Engineer: The target is phage tail assembly chaperone G from Staphylococcaceae, or possibly one domain of it: MAKVTLKIDGKNKVFSKDKLNLGAMKAQAEFEKYIQEGNKAFGKFQKFTRDNKEFVKAEQKHSEKLEKAETDEEIAEVEKLGEELEQMEGYQEYVQRAEELAEEIESESIDSVQIFDDFAQLLVTVFDEKFTVDEVFEGLEIEGGIEDAYMKIFAHNDTGKQTKKASTTKTKQQVKS

The starting design is a 63-residue minibinder: GEEELIEQFRRKAANPAVSLDELFRTLIAMPPRFAEDVGDEKRAMQFFNTLLDIFREAKRARQ

Predicted starting complex, target first:
């Protein structure tokens, strides 16, 4: 069961879907898979920064000074830091790993603009095209982002009910080691 | 803060003298969004996705 409220022509209109057909369920699963792949890309990025901390910190220091450099002396210091960075043992291997990461992440990450279109299209599909994508963009009010809106709209879905309980109470304490 | 860092990254991405490889390494090194002590995973992920979108736009523009 799914339920959404859209403000259309200044009025709140409520749309309900009691049972999702196979087409709507497939669209829902495809959207969830897309979100899950984007989360994996961020996880790989986080692991890369942890595994390459020394290089990442050296590059951060260089980049911060580059943004602030104004005098000839400051510019010379930035150039020296860049040379020191390139002379670090293993720097060329780090550059290669970063290039490989960029290629991998490009294929797996979420497009922040496209996700709004994909979500709006999911709703149009689930609710049998009773409203348009434009009506979703104009009439759907979101407080906490797409994931929160998704959970609220599909909260009455029998397959989704355990996600609500797991996110609120028990997962936080299992992270402790 | 975060908006200022995003605008700095946009300016660098718009500069064709900056290679895509250098731009991506700048994204990796954006302070404090990717360090272990950022503290807020959801905020760090949103920041990462914003910078990555800018990187993709720069890559498309240079093709």
């Amino acid at each position: 069961m799914a339920k959404v409220t859209l403000k259309i022509d200044g009025k709140n209109k409520v749309f309900s879907k009691d049972k999702l057909n196979l087409g709507a369920m497939k669209a829902q699963a495809e959207f969830e898979k897309y979100i899950q792949e984007g989360n994996k890309a961020f996880g790989k990025f986080q692991k890369f920064t942890r595994d390459n901390k020394e290089f990442v910190k050296a590059e951060q220091k260089h980049s911060e000074k580059l943004e602030k450099a104004e005098t000839d002396e400051e510019i010379a210091e930035v150039e020296k830091l860049g040379e020191e960075l390139e002379q670090m043992e293993g720097y060329q291997e780090y550059v290669q790993r970063a290039e490989e990461l960029a290629e991998e992440i490009e294929s797996e990450s979420i497009d922040s603009v496209q996700i709004f279109d994909d979500f709006a299209q999911l709703l149009v599909t689930v609710f049998d095209e009773k409203f348009t994508v434009d009506e979703v963009f104009e009439g759907l009010e979101i407080e906490g982002g797409i994931e929160d809106a998704y959970m609220k709209i599909f909260a009455h879905n029998d397959t989704g009910k355990q996600t609500k309980k797991a996110s609120t109470t028990k997962t936080k304490q299992q992270v402790k080691s | 803060g975060e908006e200022e860092l995003i605008e700095q990254f946009r300016r660098k991405a718009a500069n064709p003298a900056v290679s895509l490889d250098e731009l991506f390494r700048t994204l990796i090194a954006m302070p404090p969004r990717f360090a272990e002590d950022v503290g807020d995973e959801k905020r760090a992920m949103q920041f990462f996705n914003t910078l990555l979108d800018i990187f993709r736009e720069a890559k498309r523009a240079r093709q």

Where do they meet?

Analyst: Binder helices 2 and 3 lie against a mostly helical surface of the target. It offers hydrophobic residues such as F42, F45, L101 and I105, along with acidic ones such as E59, E99 and E106. All structures and binding effects discussed here are computed, not measured.

Engineer: Each step is compared with the baseline, the best design so far. What does the swap A29R in helix 2 do?

Analyst: It is disfavored by the calculation. Alanine rests against the target's E59 and Q60, while arginine keeps only E59, without a salt bridge. The binder shifts, gaining a salt bridge from its R33 to target E64 but losing a hydrogen bond from its R56 to target S109. The long side chain may be hard to accommodate.

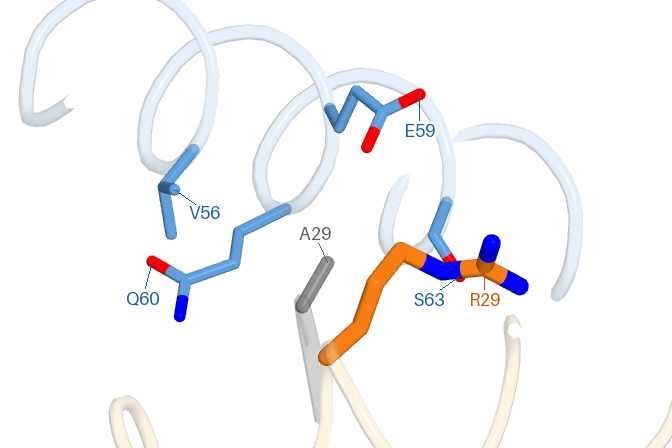
A29R, with the old side chain gray, the new one orange, and target V56, E59, Q60 and S63 blue. Here and below, any dashes link polar atoms that lie close in one sampled model; the description keeps to bonds found in a majority of the models.

Engineer: And A29L?

Analyst: It also underperforms in silico. Leucine keeps both neighbors and adds a backbone hydrogen bond to target Q60, but the binder's D21, R25 and I28 each lose a contact. Both replacements are larger than alanine, which suggests limited room here.

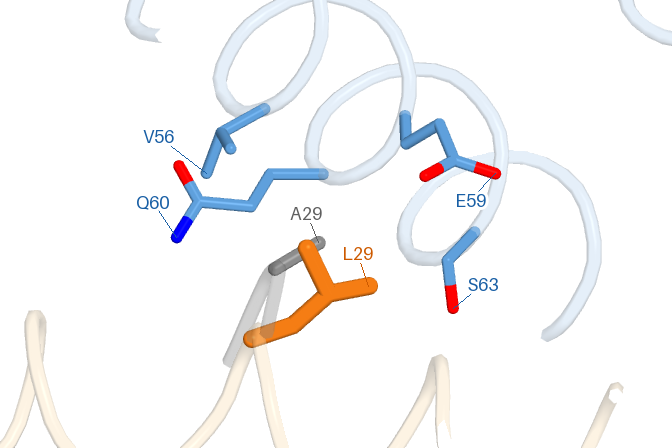
A29L beside target E59 and Q60.

Engineer: What about R56I in helix 3?

Analyst: It is computed to be neutral. Arginine's hydrogen bonds to target S109 give way to isoleucine leaning on target E106, and the binder repositions, trading some contacts for others. The starting design remains the baseline.

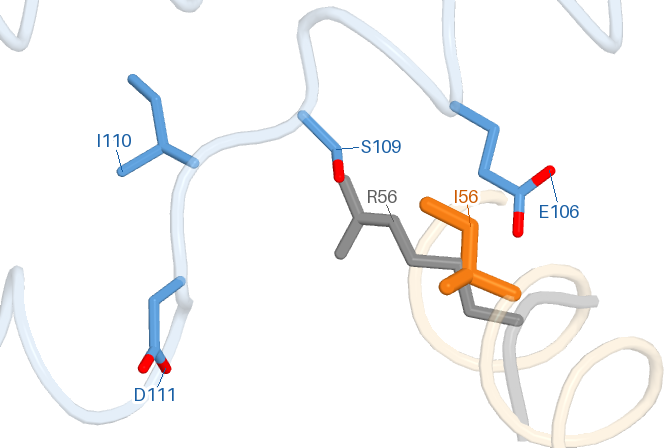
R56I near target E106 and S109.

Engineer: How does P31A in helix 2 fare?

Analyst: The calculation favors it, and it becomes the baseline. Proline only grazes target Q60, whereas alanine sits against target F45. The binder's P32 also reaches target F45 and T49, while its F34 leaves F45. Proline lacks the amide hydrogen that helices use for hydrogen bonding, so alanine may let this stretch settle more comfortably.

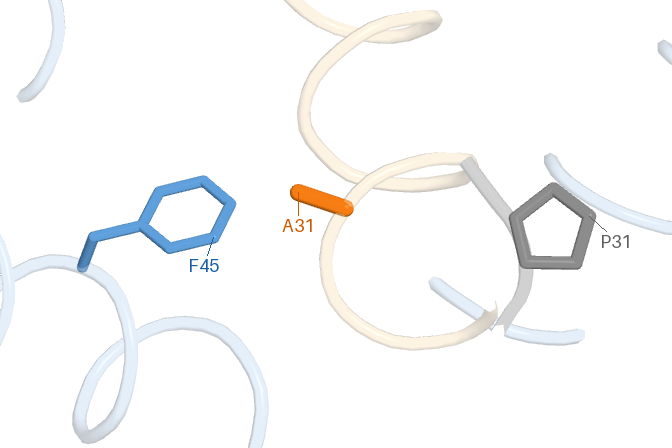
P31A beside target F45, with the old binder overlaid on the new pose.

Engineer: And R33E/F48W, in helices 2 and 3?

Analyst: The pair is computed to be unfavorable. Glutamate hydrogen-bonds to target Q60, which arginine merely touches, but it brings negative charge near target E64. Tryptophan retains phenylalanine's contacts with target F42, F45 and I105 and extends to A41 and S109. Repulsion or excess bulk could be responsible, but this step cannot separate them.

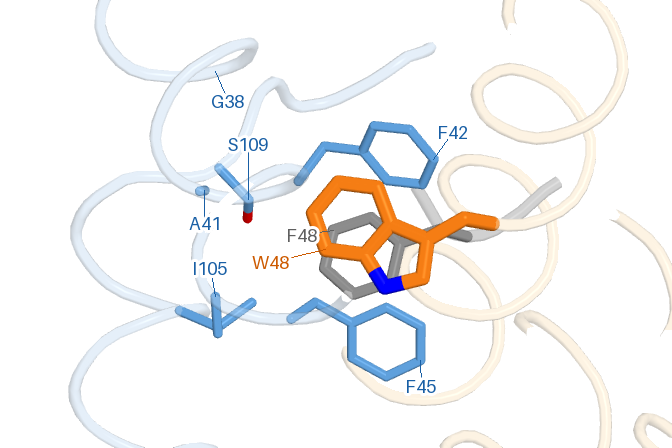
F48W among target A41, F42, F45, I105 and S109.

Engineer: What about D21S/F55Y, also in helices 2 and 3?

Analyst: It outperforms the baseline in silico, and both swaps carry forward. Aspartate puts a negative charge beside target E99, while serine makes a hydrogen bond to it. Tyrosine brushes target A102 and E106, where phenylalanine has no steady partner, and the binder's F24 gains target I105. Relief of repulsion is plausible, though neither swap can take the credit alone.

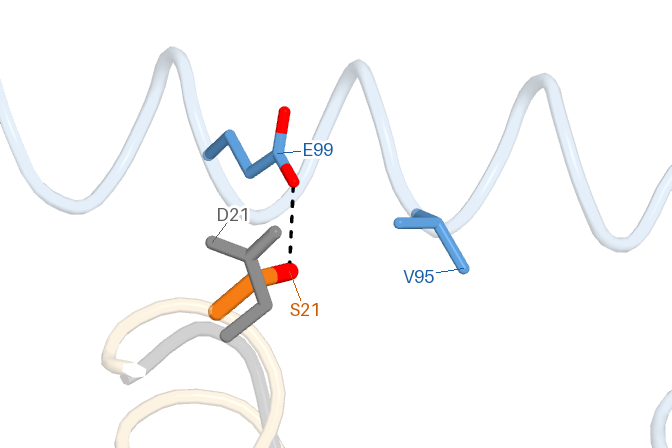
D21S beside target V95 and E99.

Engineer: On that baseline, what does R56L do?

Analyst: The prediction is about the same, so arginine stays. Leucine preserves the contact with target E106, but its side chain cannot hydrogen-bond to target S109. That bond appears dispensable.

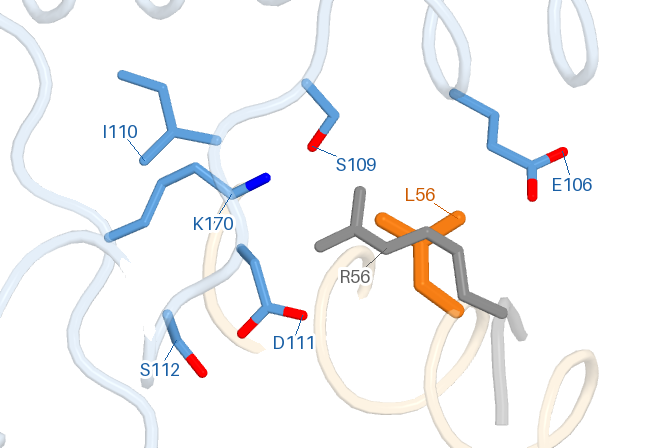
R56L near target E106, S109 and I110.

Engineer: And M45E in helix 3?

Analyst: It is neutral in silico and is not kept. Methionine touches target N39 and F42, and glutamate retains only F42. Elsewhere the binder loses some contact with target I105 and gains a salt bridge to target E106, changes that may offset each other.

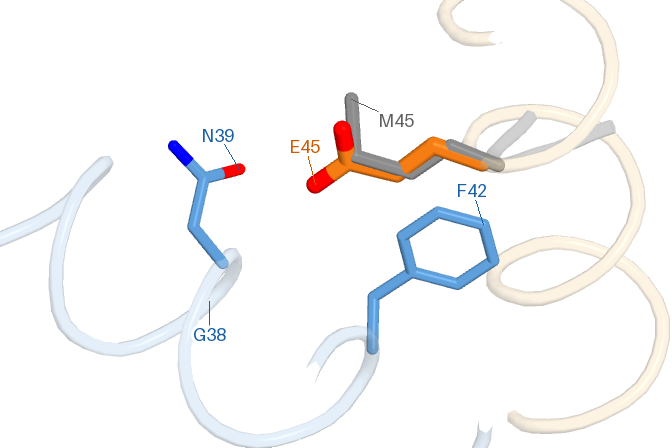
M45E beside target G38, N39 and F42.

Engineer: How about I28Y in helix 2?

Analyst: The calculation strongly disfavors it. Isoleucine nestles among the target's F45, F48, V56 and A98. Tyrosine loses V56, the binder's F24 comes away from target L101 and I105, and its R11 loses a salt bridge to target E67. The long ring with its polar tip probably fits this hydrophobic pocket poorly and disturbs the surrounding packing.

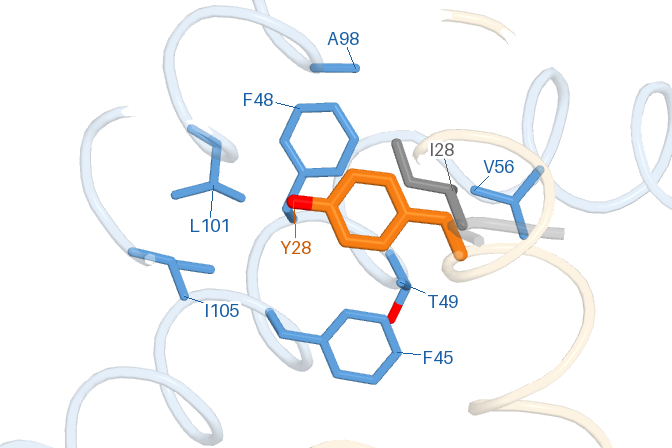
I28Y among target F45, F48, V56 and A98.

Engineer: What happens with R56T?

Analyst: It ties with the baseline in the calculation and is set aside. Like leucine, threonine keeps target E106 and gives up the hydrogen bond to target S109. Neither length nor positive charge seems necessary here.

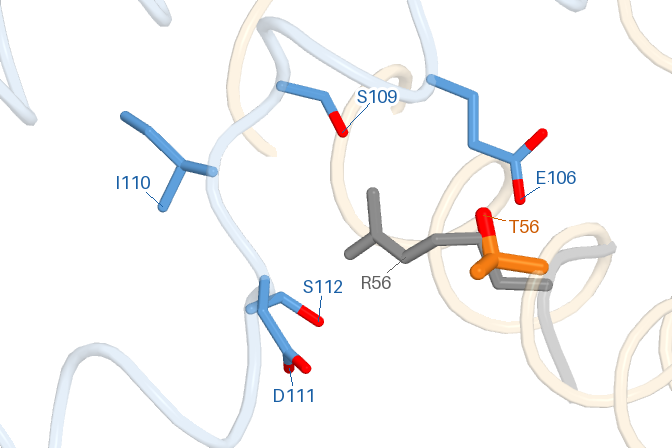
R56T near target E106 and S109.

Engineer: And R33N/R56K?

Analyst: The computed outcome is essentially unchanged, so the baseline stands. Lysine reproduces arginine's contacts with target E106 and S109. At binder position 33, asparagine trades a salt bridge to target E64 for a hydrogen bond to target Q60, suggesting that the bridge is replaceable.

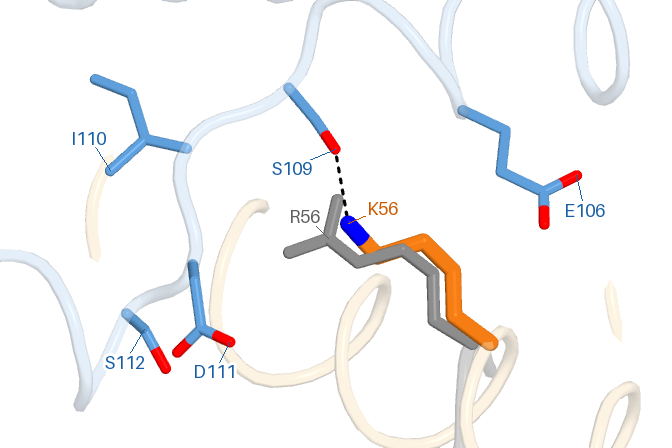
R56K near target E106, S109 and D111.

Engineer: What about K12M/L27I, in helices 1 and 2?

Analyst: The pair is neither favored nor disfavored by the calculation, and is not adopted. Lysine only skims target L66, and methionine has no steady partner. Isoleucine meets target F45 as leucine does, a conservative exchange of hydrophobic side chains.

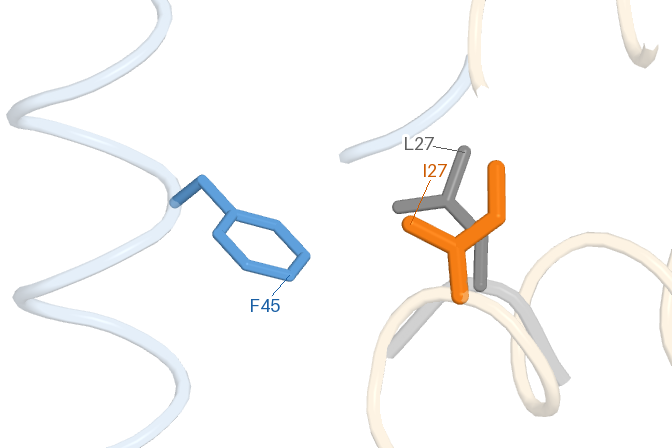
L27I beside target F45.

Engineer: And R11N in helix 1?

Analyst: It performs on a par in silico, so arginine remains. Asparagine loses the salt bridge to target E67 and makes no lasting contact, while the binder's E41 gains a hydrogen bond to target Q46. Exposed salt bridges often contribute little because water competes for both charges, which may apply here.

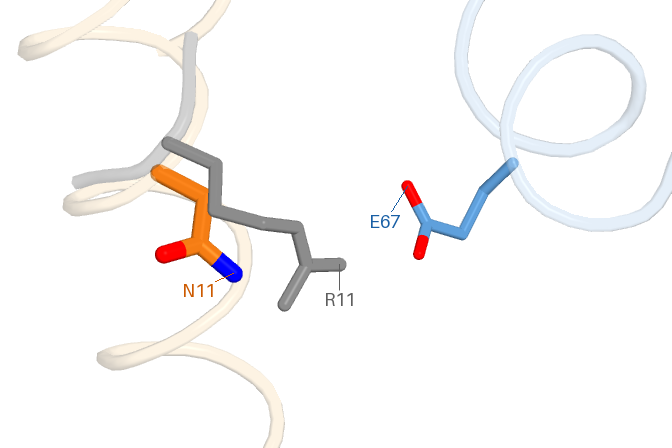
R11N near target E67.

Engineer: How does M45L/F48R in helix 3 fare?

Analyst: It is computed to be highly unfavorable. Leucine loses methionine's contact with target F42 and only brushes target N39 and E147. Arginine still lies against target F42 and F45 and hydrogen-bonds to the backbone of target G38, but it loses target I105. The binder shifts, and its F24, I28 and A29 shed contacts. Placing a charge among aromatic rings is the likely cost, although the swaps are not separated.

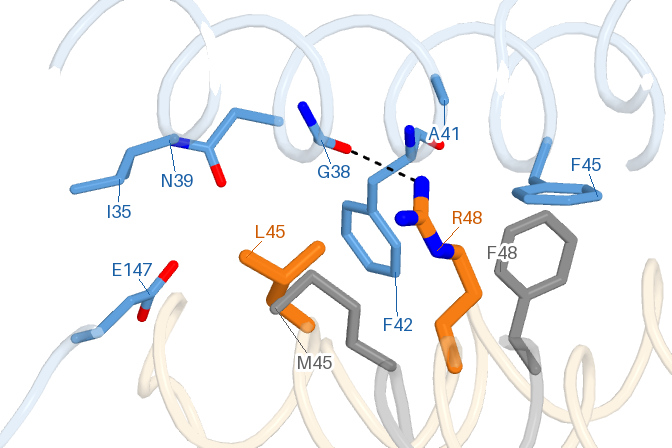
M45L/F48R among target G38, N39, F42 and F45.

Engineer: What does Q8R in helix 1 do?

Analyst: It makes no appreciable difference to the prediction and is not kept. Glutamine already touches target E67, and arginine adds a salt bridge to it. As with R11N, charge pairing there seems to matter little.

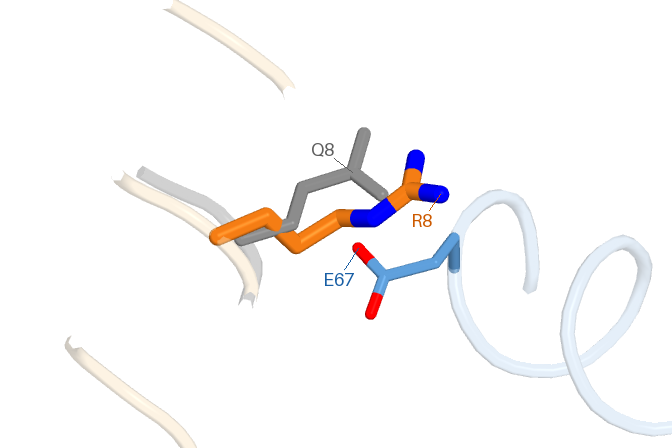
Q8R beside target E67.

Engineer: And K42S in helix 3?

Analyst: It comes out level in silico, leaving the baseline as it is. Lysine's salt bridge to target D148 disappears, and serine makes only a glancing contact with target G144. This bridge also looks optional.

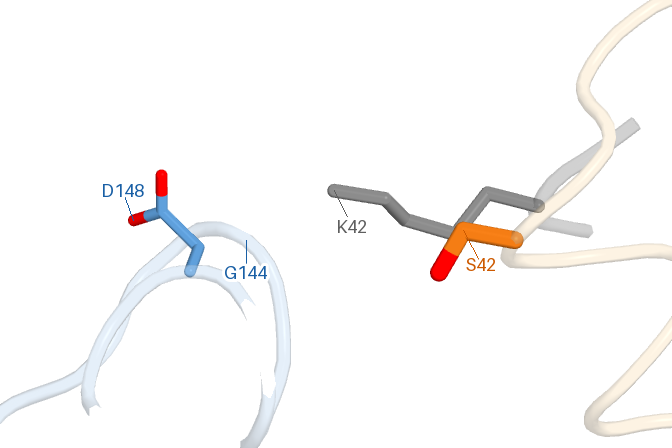
K42S near target G144 and D148.

Engineer: What about F24G in helix 2?

Analyst: It underperforms in silico by a wide margin. Phenylalanine covers target A98, L101, A102 and I105, while glycine scarcely reaches A102. The binder's R25 also loses its hydrogen bond to target Y91. New contacts elsewhere apparently cannot replace the ring, and glycine may also destabilize the helix.

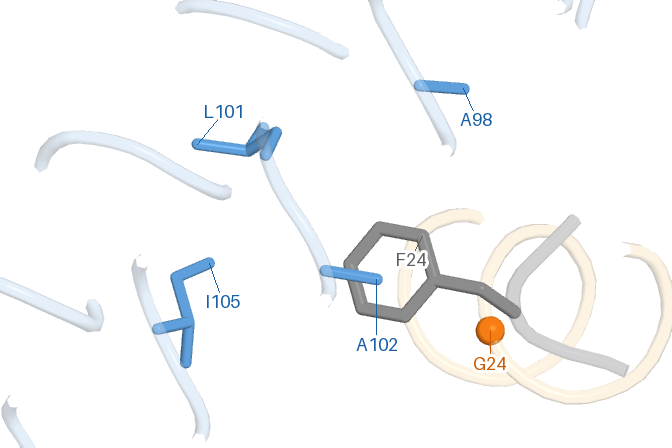
F24G facing target A98, L101, A102 and I105.

Engineer: And P32A in the same helix?

Analyst: It is favored by the calculation and joins the baseline. Proline presses against target F45 and T49, and alanine touches them only lightly, so the local contacts do not explain the gain. Elsewhere, the binder's R25, A44 and F48 pick up target A98, F42 and A41 respectively, while its L27 leaves target F45. As with P31A, removing a helical proline may improve the overall fit.

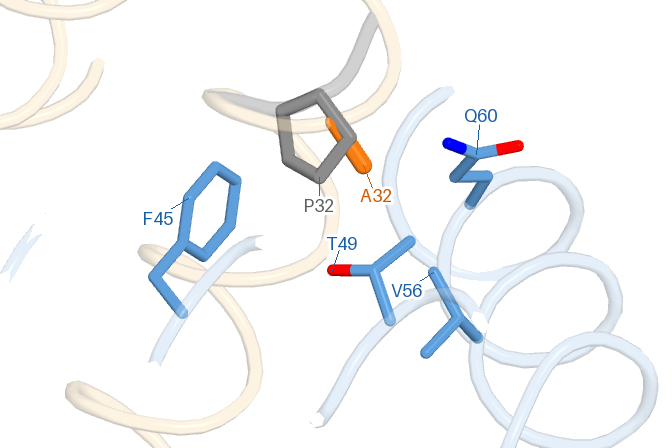
P32A near target F45, T49, V56 and Q60.

Engineer: What does M45Q/D53S in helix 3 do?

Analyst: It is computed to be neutral, and neither swap is retained. Glutamine keeps methionine's contact with target F42 and adds a hydrogen bond to target N39. At binder position 53, aspartate and serine both just graze target S112.

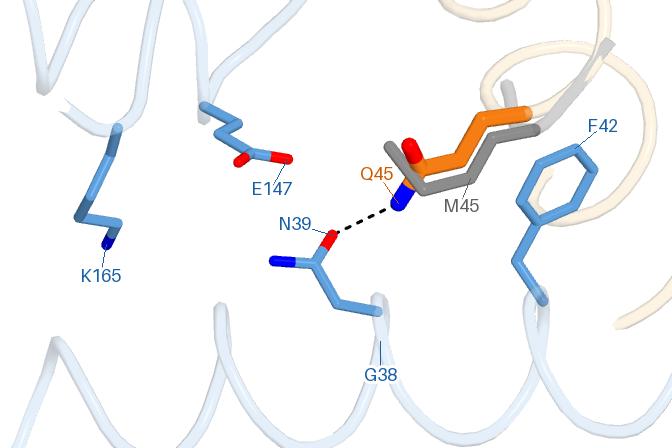
M45Q beside target N39 and F42.

Engineer: Which design is best overall?

Analyst: The one carrying D21S/P31A/P32A/F55Y. It far outperforms the start in silico, and its interface is predicted with confidence: GEEELIEQFRRKAANPAVSLSELFRTLIAMAARFAEDVGDEKRAMQFFNTLLDIYREAKRARQ

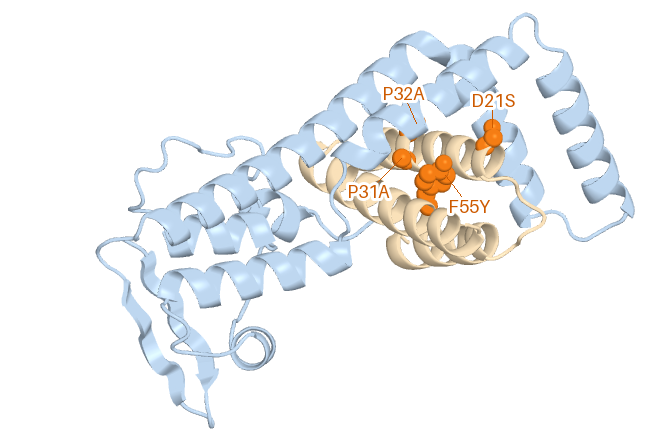
The whole final complex, with the target pale blue, the binder pale orange, and side chains that differ from the start as orange spheres.

Engineer: So what does this target want from a binder?

Analyst: The predictions favor a closely fitted hydrophobic center. The binder's aromatic F24 covers target A98, L101 and A102, and its branched I28 fits among target F45, F48 and V56. On helix 3, the binder's own F48 meets target F42 and F45, and its L52 meets target I105. The evidence is strongest for binder positions 24 and 28, since 48 changes only in paired swaps and 52 is never varied.

Around that center, the calculation prefers alanine at binder positions 29, 31 and 32. It also favors a neutral S21 facing target E99, in combination with Y55. The binder's R25 bonds to target E59 and Y91, though no swap tests its importance. Binder positions 45 and 56 tolerate varied side chains, and salt bridges from positions 8, 11 and 42 make little predicted difference.

On the binder, the predictions argue against stripping the ring from 24, putting tyrosine at 28, enlarging 29, or leaving proline at 31 or 32. More tentatively, they discourage charge or extra bulk at 48, and acidic side chains beside the target's E64 or E99.